Q: On NusB, the transcription antitermination protein of Hyphomonas neptunium, one aspartate near the end of the chain stands out: several side chains of a small three-helix binder converge on it. These are the two chains.
Target, NusB: MTQEMPFDVTRARRAGARLAAVQALYEMEQTEKSARATIREFMEDRLGLGPDGTPVEDADPDLFKSIVNSVVEHQAKIDTAILARLAEGWKLTRLDATMRALLRAGAAEFIAHQELSDAIILSEYVSLAHDFFDEGDAKFANAVLQNMGRDLRA
Starting binder: MSRKTFRKLIKFFLERARGLSYEEQLEAIREVYKAFKKGGDPALAYYFYRLATFFLEQFERRR

Predicted starting complex, target first:
């Protein structure tokens, strides 16, 4: 089934957390900040307050922290799984930086959140890929994530 | 609102904002955020804000 899910409040909290996690991973790579420092900054400035200075309580902070920390904890395993799905001769650095962050976040969720089905995690990150990228890149993300879900949960 | 419809709105918004200065784009993002929040859809407001500002920041980095 390929029906798009409605964008509702319950799922928006998790989608916001996943989006924030992708952003945090992107920034960690660009700035070489630690996961701890990046999580602290996001919790204080980007998850906690909106642009009008009022609290934003519509992102799941536990999910956000879990994803970012799991990427760091399983970095070698995650990057190896991504590399296994790239064309021969490709390096991770040839991927768009946002795509690399998205694939890392998805892989981390496959590892850290065994209570969620492969289909749920895949659906969520493919939806994010469609938000970030055109159809061709989103299809690429779908293929990589699907294979990584199988590989990382086997 | 479907995620597909939301995605189209974001892309349309960002495309129309390309001719604005960085500060004008940021102000437009704030106005849309306020509109979603006033409409009783704070989760959508948050997601729009994050996604729009992320694209804006990436655009500035690639200049």
């Amino acid at each position: 089934m390929t029906q798009e899910m409605p964008f509702d409040v319950t799922r928006a909290r998790r989608a916001g957390a996943r989006l924030a996690a992708v952003q945090a991973l992107y920034e960690m790579e660009q700035t070489e900040k630690s996961a701890r420092a990046t999580i602290r900054e996001f919790m204080e400035d980007r998850l906690g307050l909106g642009p009008d200075g009022t609290p934003v309580e519509d992102a799941d902070p536990d999910l956000f922290k879990s994803i970012v920390n799991s990427v760091v904890e399983h970095q070698a395993k995650i990057d190896t799984a991504i590399l296994a799905r790239l064309a021969e001769g490709w390096k991770l650095t040839r991927l768009d930086a946002t795509m690399r962050a998205l694939l890392r976040a998805g892989a981390a969720e496959f590892i850290a959140h065994q209570e969620l089905s492969d289909a749920i995690i895949l659906s969520e990150y493919v939806s994010l890929a469609h938000d970030f990228f055109d159809e061709g890149d989103a299809k690429f993300a779908n293929a990589v994530l699907q294979n990584m879900g199988r590989d990382l949960r086997a | 609102m479907s995620r597909k419809t939301f995605r189209k709105l974001i892309k349309f918004f960002l495309e129309r904002a390309r001719g604005l200065s960085y500060e004008e784009q940021l102000e437009a993002i704030r106005e849309v955020y306020k509109a979603f929040k006033k409409g009783g859809d704070p989760a959508l407001a948050y997601y729009f804000y994050r996604l729009a500002t992320f694209f804006l920041e990436q655009f500035e980095r690639r200049r």
What surrounds that aspartate?

A: It is the target's Asp131. In the starting model, the binder's Arg3 and Arg7, both on helix 1, form salt bridges with it, and Tyr47 on helix 3 hydrogen-bonds to it. Next door, the target's Phe132 joins Leu19 and Tyr26 in a greasy patch covered by the binder's Leu51, Phe54 and Phe55. The site also holds other acids: Asp52, Asp58 and Asp96. The structures and the binding outcomes discussed here are all computed estimates; none has been measured.

Q: The first mutant has isoleucine in place of the binder's Arg3 and tryptophan in place of its Gln58. Arg3 packs against the target's Phe7 and Ser127 as well as pairing with Asp131; Gln58, on helix 3, hydrogen-bonds to the target's Thr98. Do these substitutions reduce the binder's affinity for the target?

A: Yes, predicted affinity seems to decrease, so the starting design remains the current lead. The model can't place this mutant reliably, so its new contacts are unknown. Isoleucine has no charge to offer Asp131, which may be part of the reason, but the tryptophan could share the blame.

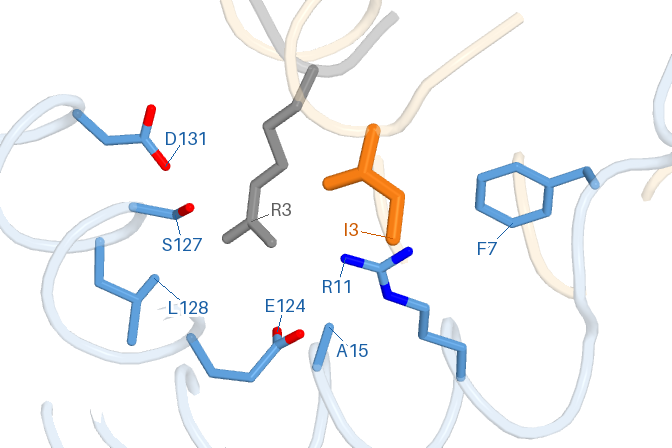
Close-up of isoleucine in place of the binder's Arg3, with the old side chain in gray, the new one in orange and the target's residues, including Phe7, Ser127 and Asp131, in blue. Only one of the repeated predictions is pictured each time, with dashes for its possible hydrogen bonds; the discussion ignores those that don't recur across predictions.

Q: What's the verdict on valine in place of Tyr33 together with tryptophan in place of Tyr47? Tyr33, on helix 2, packs against the target's Pro51. Tyr47 lies against the target's Phe7, Ala15, Gly16, Leu19 and Leu128, and hydrogen-bonds to Asp131.

A: Unfavourable, with weaker predicted binding; the current lead stays. Again there is no trustworthy pose to read. Tryptophan is bulkier than tyrosine and may not fit the same space, but the two substitutions can't be separated.

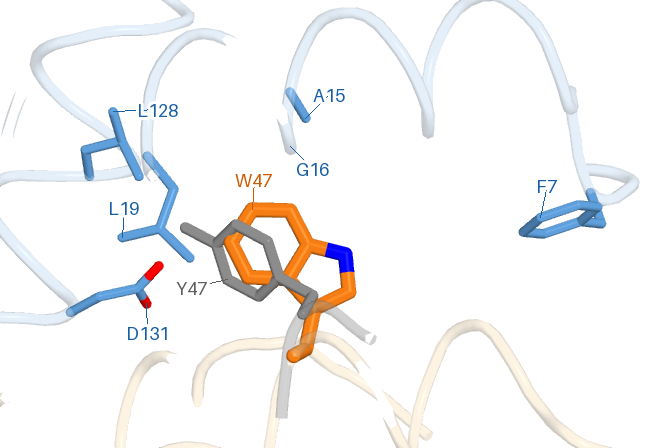
Close-up of tryptophan in place of the binder's Tyr47, with the target's Phe7, Leu19, Leu128 and Asp131 among the residues drawn.

Q: The next mutant has serine in place of Tyr46 and lysine in place of Leu51, both on helix 3. Tyr46 packs on the target's Gly16, Val56 and Ala59; Leu51 packs on Leu19, Asp131 and Phe132. Will the target be bound less tightly?

A: No, about equally tightly, by prediction, and the current lead is kept. Ser46 now touches the target's Val56 and hydrogen-bonds to its Asp58, while Lys51 forms a salt bridge with Asp131. In exchange, the binder's Arg3 and Tyr47 lose their polar contacts with Asp131, and Leu51's packing on Leu19 and Phe132 is gone. The gains and losses may roughly cancel.

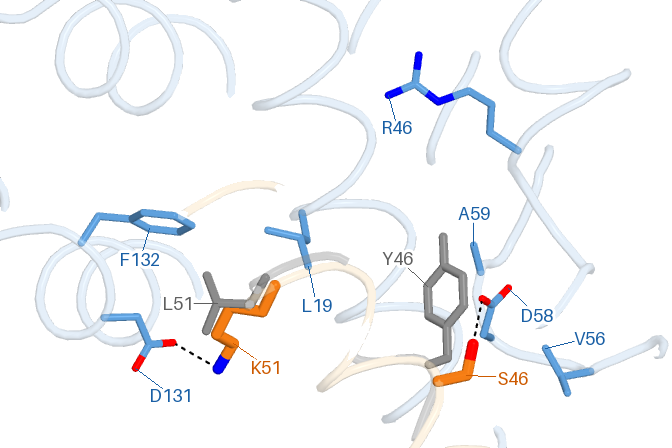
Close-up of serine in place of the binder's Tyr46 and lysine in place of its Leu51, with the target's Leu19, Val56, Asp58, Asp131 and Phe132 among the residues drawn.

Q: Would valine in place of Ala43 and glutamine in place of Leu51 make the binder better? Ala43, on helix 3, only brushes the target's Val9, Ala12 and Asp58. Leu51 makes the greasy contacts just described.

A: Probably not; it looks worse in the predictions, and the current lead holds. No dependable pose shows where the new side chains go. Glutamine's polar end is probably a poor match for Leu19 and Phe132, though valine's effect is not isolated.

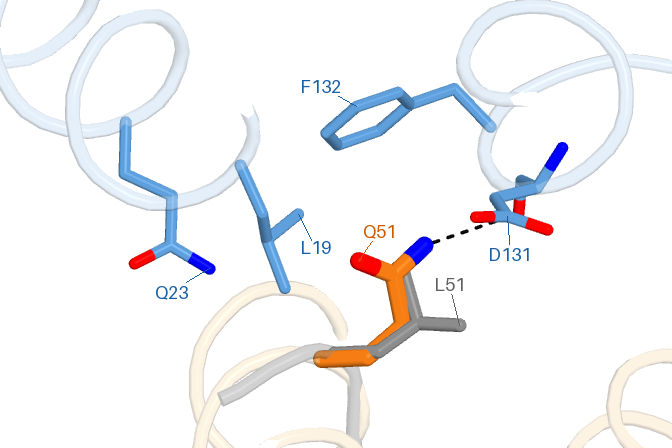
Close-up of glutamine in place of the binder's Leu51, with the target's Leu19, Gln23, Asp131 and Phe132.

Q: Now glutamate in place of Pro42 and proline in place of Phe54. Pro42, at the start of helix 3, packs on the target's Asp58. Phe54 fills the patch formed by the target's Gln23, Tyr26, Thr98 and Phe132. Is this pair likely to be harmful to binding?

A: Yes, likely harmful by the model's estimate, so neither change is carried forward. The mutant's own contacts can't be read with confidence. Proline is smaller than phenylalanine and has no aromatic ring, so it probably covers less of the patch. How much the glutamate adds is unknown.

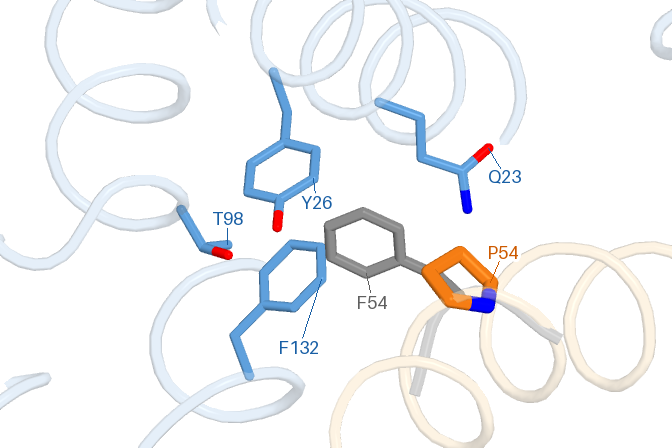
Close-up of proline in place of the binder's Phe54, laid onto the earlier design's pose, with the target's Gln23, Tyr26, Thr98 and Phe132.

Q: Does the mutant with methionine in place of Arg62 enhance binding of the binder to the target? Arg62, near the end of helix 3, forms a salt bridge with the target's Asp96.

A: No, predicted binding is essentially unaltered, and the current lead stays. Met62 finds no lasting contact on the target. The lost salt bridge therefore seems to contribute little, perhaps because it sits at the end of the helix.

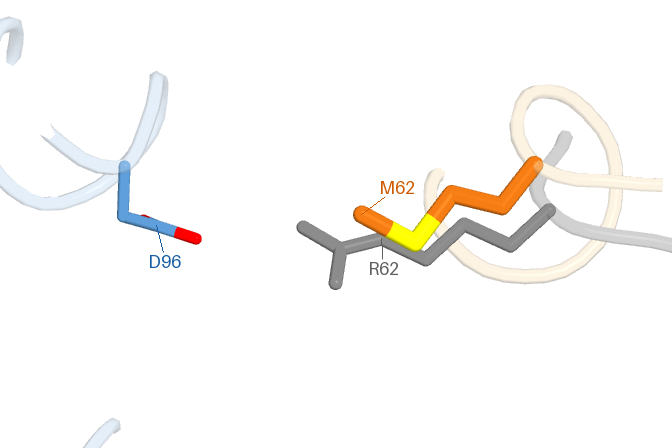
Close-up of methionine in place of the binder's Arg62, with the target's Asp96.

Q: Does arginine in place of Tyr49, combined with glutamine in place of Arg62, reduce the binder's affinity for the target? Tyr49 packs on the target's Pro51, and Arg62 still pairs with Asp96.

A: Yes, affinity is predicted to decrease, and the current lead is unchanged. The pose is too uncertain to give new contacts. Since methionine at 62 costs nothing noticeable, suspicion falls on Tyr49, whose aromatic ring suits a proline. Glutamine at 62 isn't tested alone, so this stays an inference.

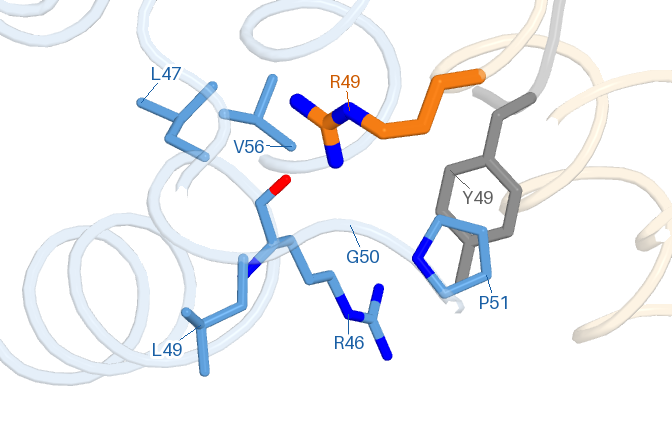
Close-up of arginine in place of the binder's Tyr49, laid onto the earlier design's pose, with the target's Arg46, Leu49, Pro51 and Val56 among the residues drawn.

Q: What's the verdict on serine in place of Leu44 and aspartate in place of Gln58? Leu44 packs on the target's Phe7, and Gln58 hydrogen-bonds to Thr98.

A: Neutral: predicted binding is about unchanged, and the current lead is retained. Without a reliable pose, the contacts can't explain why. Either both old contacts matter little or two effects offset each other.

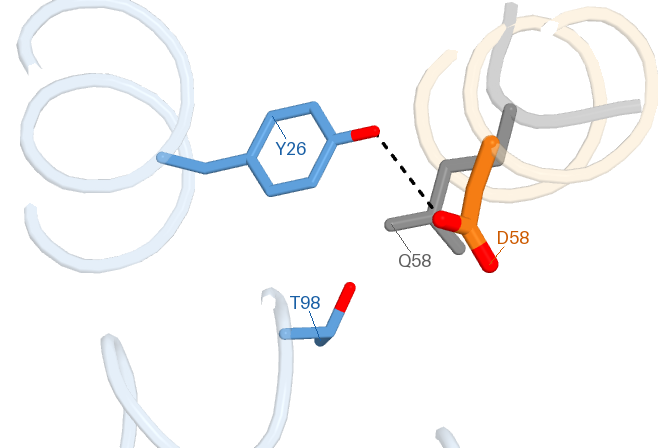
Close-up of aspartate in place of the binder's Gln58, with the target's Tyr26 and Thr98.

Q: Take position 44 alone, then, with glycine in place of Leu44. That removes the whole side chain facing the target's Phe7. Will the target be bound less tightly?

A: No, about equally tightly, according to the predictions; the current lead stays. The new pose is unclear, but this substitution stands alone, so the leucine's contact with Phe7 probably contributes little.

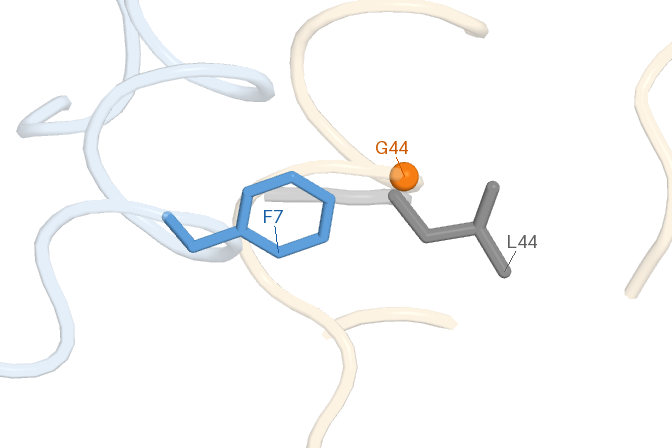
Close-up of glycine in place of the binder's Leu44, with the target's Phe7.

Q: And position 58 alone: would asparagine in place of Gln58, the partner of the target's Thr98, make the binder better?

A: Probably not; it looks unchanged in the model, so the current lead carries on. Asparagine keeps the amide on a shorter side chain. Whether it still reaches Thr98 can't be told from so uncertain a pose.

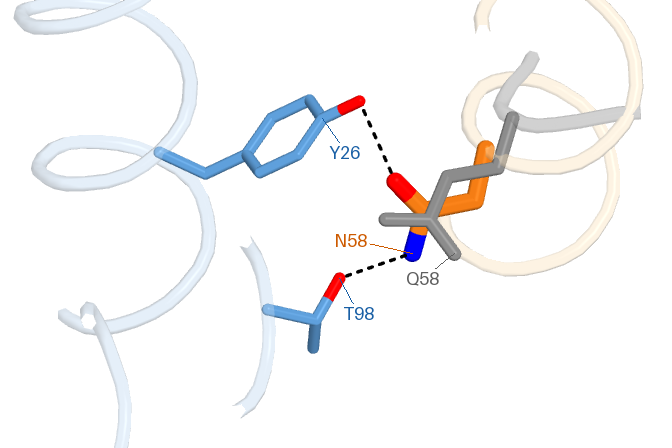
Close-up of asparagine in place of the binder's Gln58, with the target's Tyr26 and Thr98.

Q: Is glutamine in place of Arg7 likely to be harmful to binding? Arg7 forms salt bridges with the target's Glu4 and Asp131 and packs on His130.

A: No, likely neutral, by prediction, and the current lead is kept. Gln7 still packs on His130 and hydrogen-bonds to Asp131 and to the backbone of Ser127. The binder's Lys11 also picks up hydrogen bonds to the backbone of His130 and Phe133. These may make up for the lost charge.

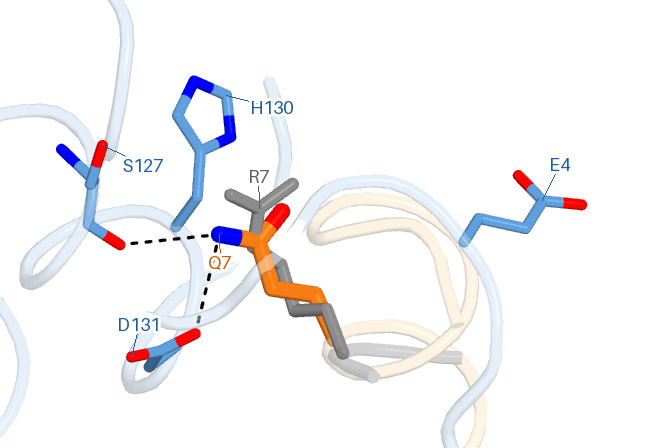
Close-up of glutamine in place of the binder's Arg7, with the target's Glu4, Ser127, His130 and Asp131.

Q: Does the mutant with lysine in place of Arg3 and valine in place of Leu51 enhance binding? Arg3 touches the target's Phe7 and Ser127 and pairs with Asp131; Leu51 covers Leu19 and Phe132.

A: No, it reduces predicted binding, and the current lead stays. No clear pose emerges. Lysine keeps the positive charge, so valine's smaller size against the greasy patch is one possible cause, but the pair leaves this open.

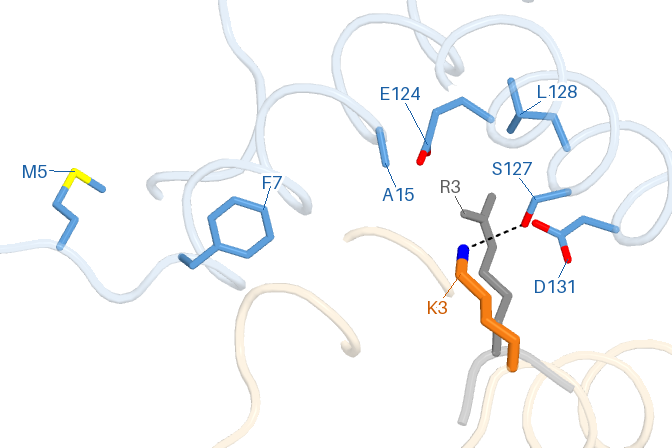
Close-up of lysine in place of the binder's Arg3, with the target's Phe7, Ser127, Leu128 and Asp131 among the residues drawn.

Q: Next come leucine in place of Ala43 and glutamate in place of Phe59. Ala43 just grazes the target's Val9, Ala12 and Asp58, and Phe59 has no steady contact with the target. Does the pair reduce affinity?

A: No, predicted affinity seems to increase, and this mutant becomes the current lead. Leu43 now packs on the target's Ala12 and Glu57, while Glu59 still touches nothing steadily. Some contacts go, including Arg62's salt bridge with Asp96. The larger greasy side chain at 43 probably helps, though glutamate's share is untested.

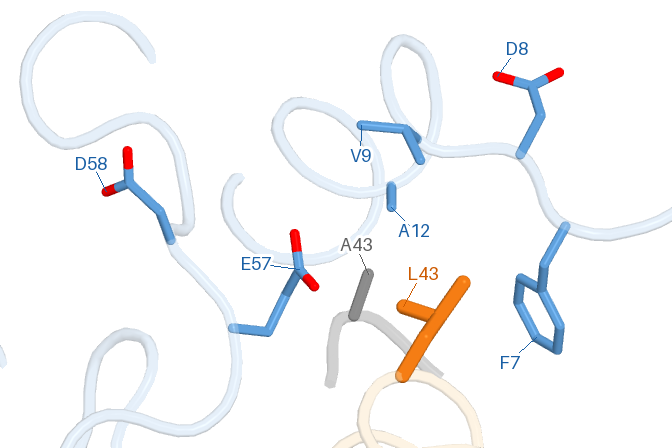
Close-up of leucine in place of the binder's Ala43, with the target's Val9, Ala12, Glu57 and Asp58 among the residues drawn.

Q: What's the verdict on aspartate in place of Arg7 with leucine in place of Tyr49? In this lead, Arg7 packs on the target's His130 and Asp131, and Tyr49 on Pro51.

A: Strongly unfavourable: binding is predicted to be far weaker, and the current lead stands. The pose is unreliable. Aspartate would put a negative charge near the target's Asp131, and like charges repel, which may explain much of the loss. The leucine's part is unresolved.

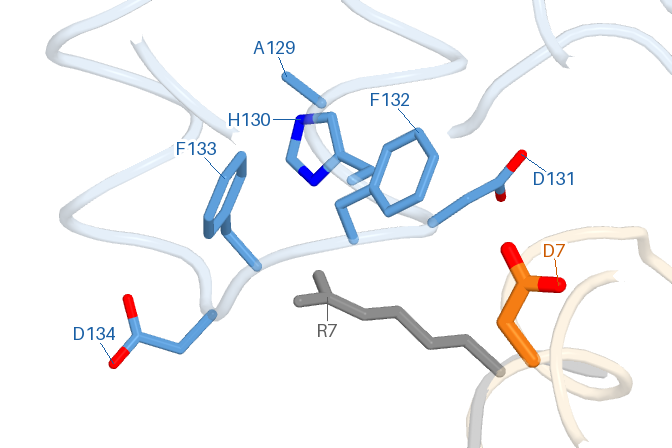
Close-up of aspartate in place of the binder's Arg7, laid onto the earlier design's pose, with the target's His130, Asp131 and Phe132 among the residues drawn.

Q: Serine in place of Tyr46 returns, this time alone. In the current lead, Tyr46 packs on the target's Gly48, Leu49 and Val56, and its side chain hydrogen-bonds to the backbone of Gly48. Will the target be bound less tightly?

A: No, much more tightly, by prediction, and this mutant is the new current lead. Ser46 packs on the target's Val56 and Asp58 and hydrogen-bonds to Asp58. The binder's Arg3 and Arg7 both gain hydrogen bonds to Ser127. A small polar side chain probably suits the acid better than a bulky ring. The earlier neutral result came with Lys51 and without Leu43, and either difference could matter.

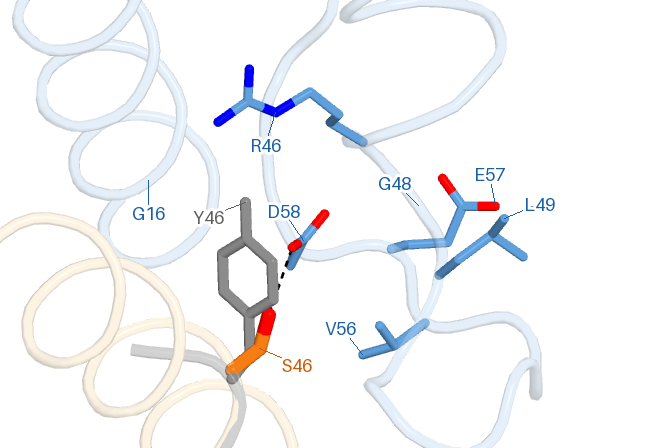
Close-up of serine in place of the binder's Tyr46, with the target's Gly48, Leu49, Val56 and Asp58 among the residues drawn.

Q: Would serine in place of Arg7 and lysine in place of Arg50 make the binder better? Arg7 now pairs with the target's Asp131, hydrogen-bonds to Ser127 and packs on His130. Arg50, on helix 3, packs on Leu19 and Ala20 and pairs with Asp58.

A: Probably not; it looks worse in the predictions, so the current lead remains. Lys50 keeps the salt bridge with Asp58 but loses the packing on Leu19 and Ala20. Ser7 only packs on Asp131. Serine is short and uncharged, so it probably can't replace arginine there, though lysine may also contribute.

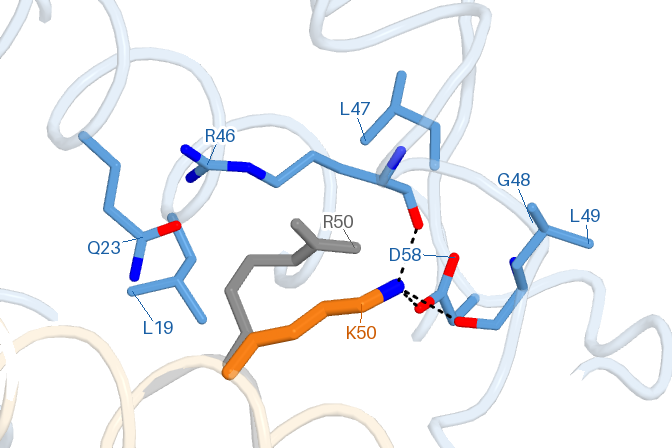
Close-up of lysine in place of the binder's Arg50, with the target's Leu19, Gln23, Arg46 and Asp58 among the residues drawn.

Q: Is leucine in place of Arg3 likely to be harmful to binding? In the current lead, Arg3 hydrogen-bonds to the target's Ser127.

A: Yes, likely harmful, the model suggests, and the current lead is kept. Leu3 makes no steady contact, and the neighbouring Arg7 loses its own hydrogen bonds to Ser127. A greasy side chain can't form the polar contact that arginine makes, which is the likely reason. Here the substitution stands alone.

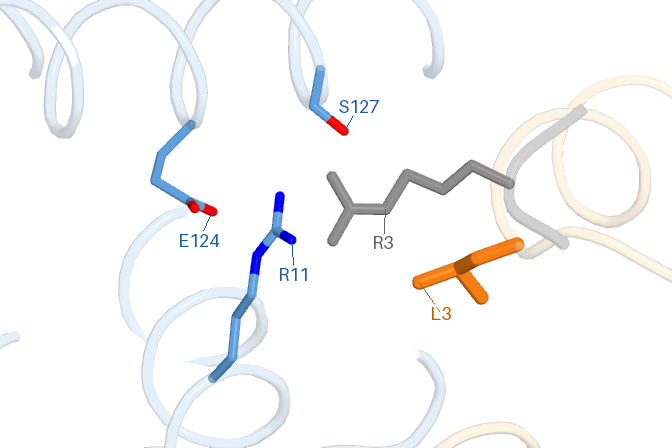
Close-up of leucine in place of the binder's Arg3, with the target's Arg11, Glu124 and Ser127.

Q: Does the mutant with glutamate in place of Lys37 and asparagine in place of Arg50 enhance binding? Lys37, on helix 2, pairs with the target's Asp52 and hydrogen-bonds to Thr54; Arg50 pairs with Asp58.

A: No, it reduces predicted binding, and the current lead stays. Glu37 has no steady contact, while Asn50 keeps only a hydrogen bond to Asp58 and a backbone one to Gln23. Exchanging positive charge for negative or neutral beside the target's acids is the likely problem, but the two sites can't be ranked.

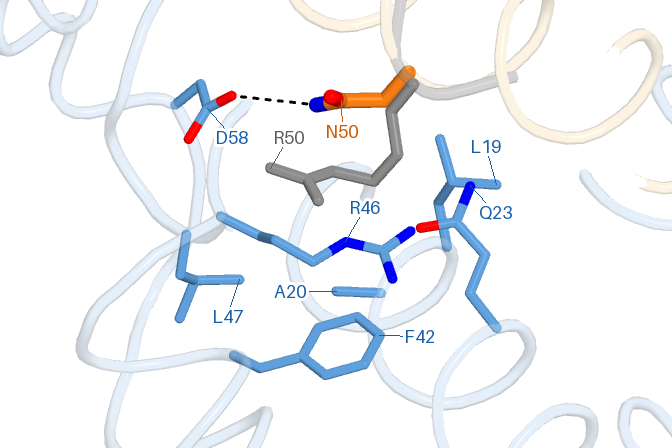
Close-up of asparagine in place of the binder's Arg50, with the target's Leu19, Gln23, Arg46 and Asp58 among the residues drawn.

Q: Does leucine in place of Tyr33 with methionine in place of Gln58 reduce affinity? Tyr33 packs on the target's Pro51; Gln58 packs on Tyr26 and hydrogen-bonds to Thr98.

A: No, predicted affinity seems to increase, and this mutant becomes the current lead. Leu33 still packs on Pro51, and Met58 now covers the target's Tyr26, Thr98 and Phe132. Methionine's greasy side chain probably suits those aromatic rings, though the leucine may help too.

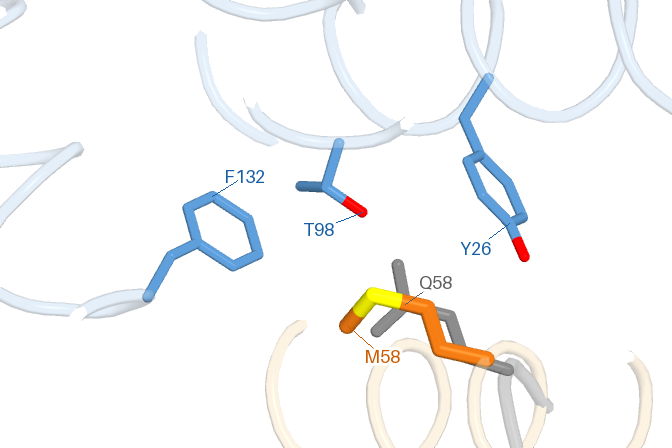
Close-up of methionine in place of the binder's Gln58, with the target's Tyr26, Thr98 and Phe132.

Q: Which design is best overall?

A: That last mutant, predicted to bind far better than the starting design. It carries Leu33, Leu43, Ser46, Met58 and Glu59.
Final binder: MSRKTFRKLIKFFLERARGLSYEEQLEAIREVLKAFKKGGDPLLASYFYRLATFFLEMEERRR

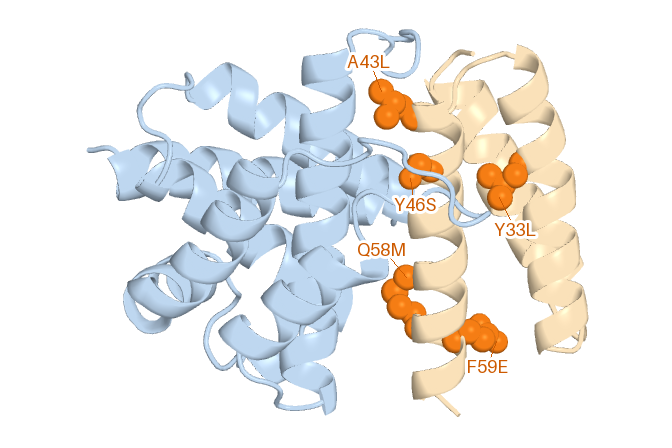
The whole final complex, target in pale blue and binder in pale orange, with the side chains that differ from the start as orange spheres.

Q: What, then, does this target want from a binder?

A: The predictions favor positive, hydrogen-bonding side chains on helix 1, facing the target's Ser127 and Asp131. Arg3 is the safest choice there, since leucine alone weakens binding. At position 7 glutamine is tolerated, at least in the starting design, but serine and especially aspartate appear in weaker pairs.

On helix 3, they favor greasy side chains against the target's Leu19, Tyr26 and Phe132: Leu51, Phe54 and Met58. Leu43 extends that cover towards Val9 and Ala12. The support for these comes from paired substitutions, so it is suggestive only. Ser46, small and polar beside the target's Asp58, has the clearest support, with a large predicted gain on its own. Tyr47 and Arg50 are best kept, as every change tried at either comes in a weaker pair.

At the edge, Lys37 suits Asp52, while Leu33 and Tyr49 suit Pro51. Positions 44 and 62 look forgiving.

What to avoid is negative charge near the target's acids, above all Asp131, and polar or undersized replacements in the greasy patch. Lysine at 51 is a partial exception: paired with Ser46, it held steady, perhaps because it could reach Asp131.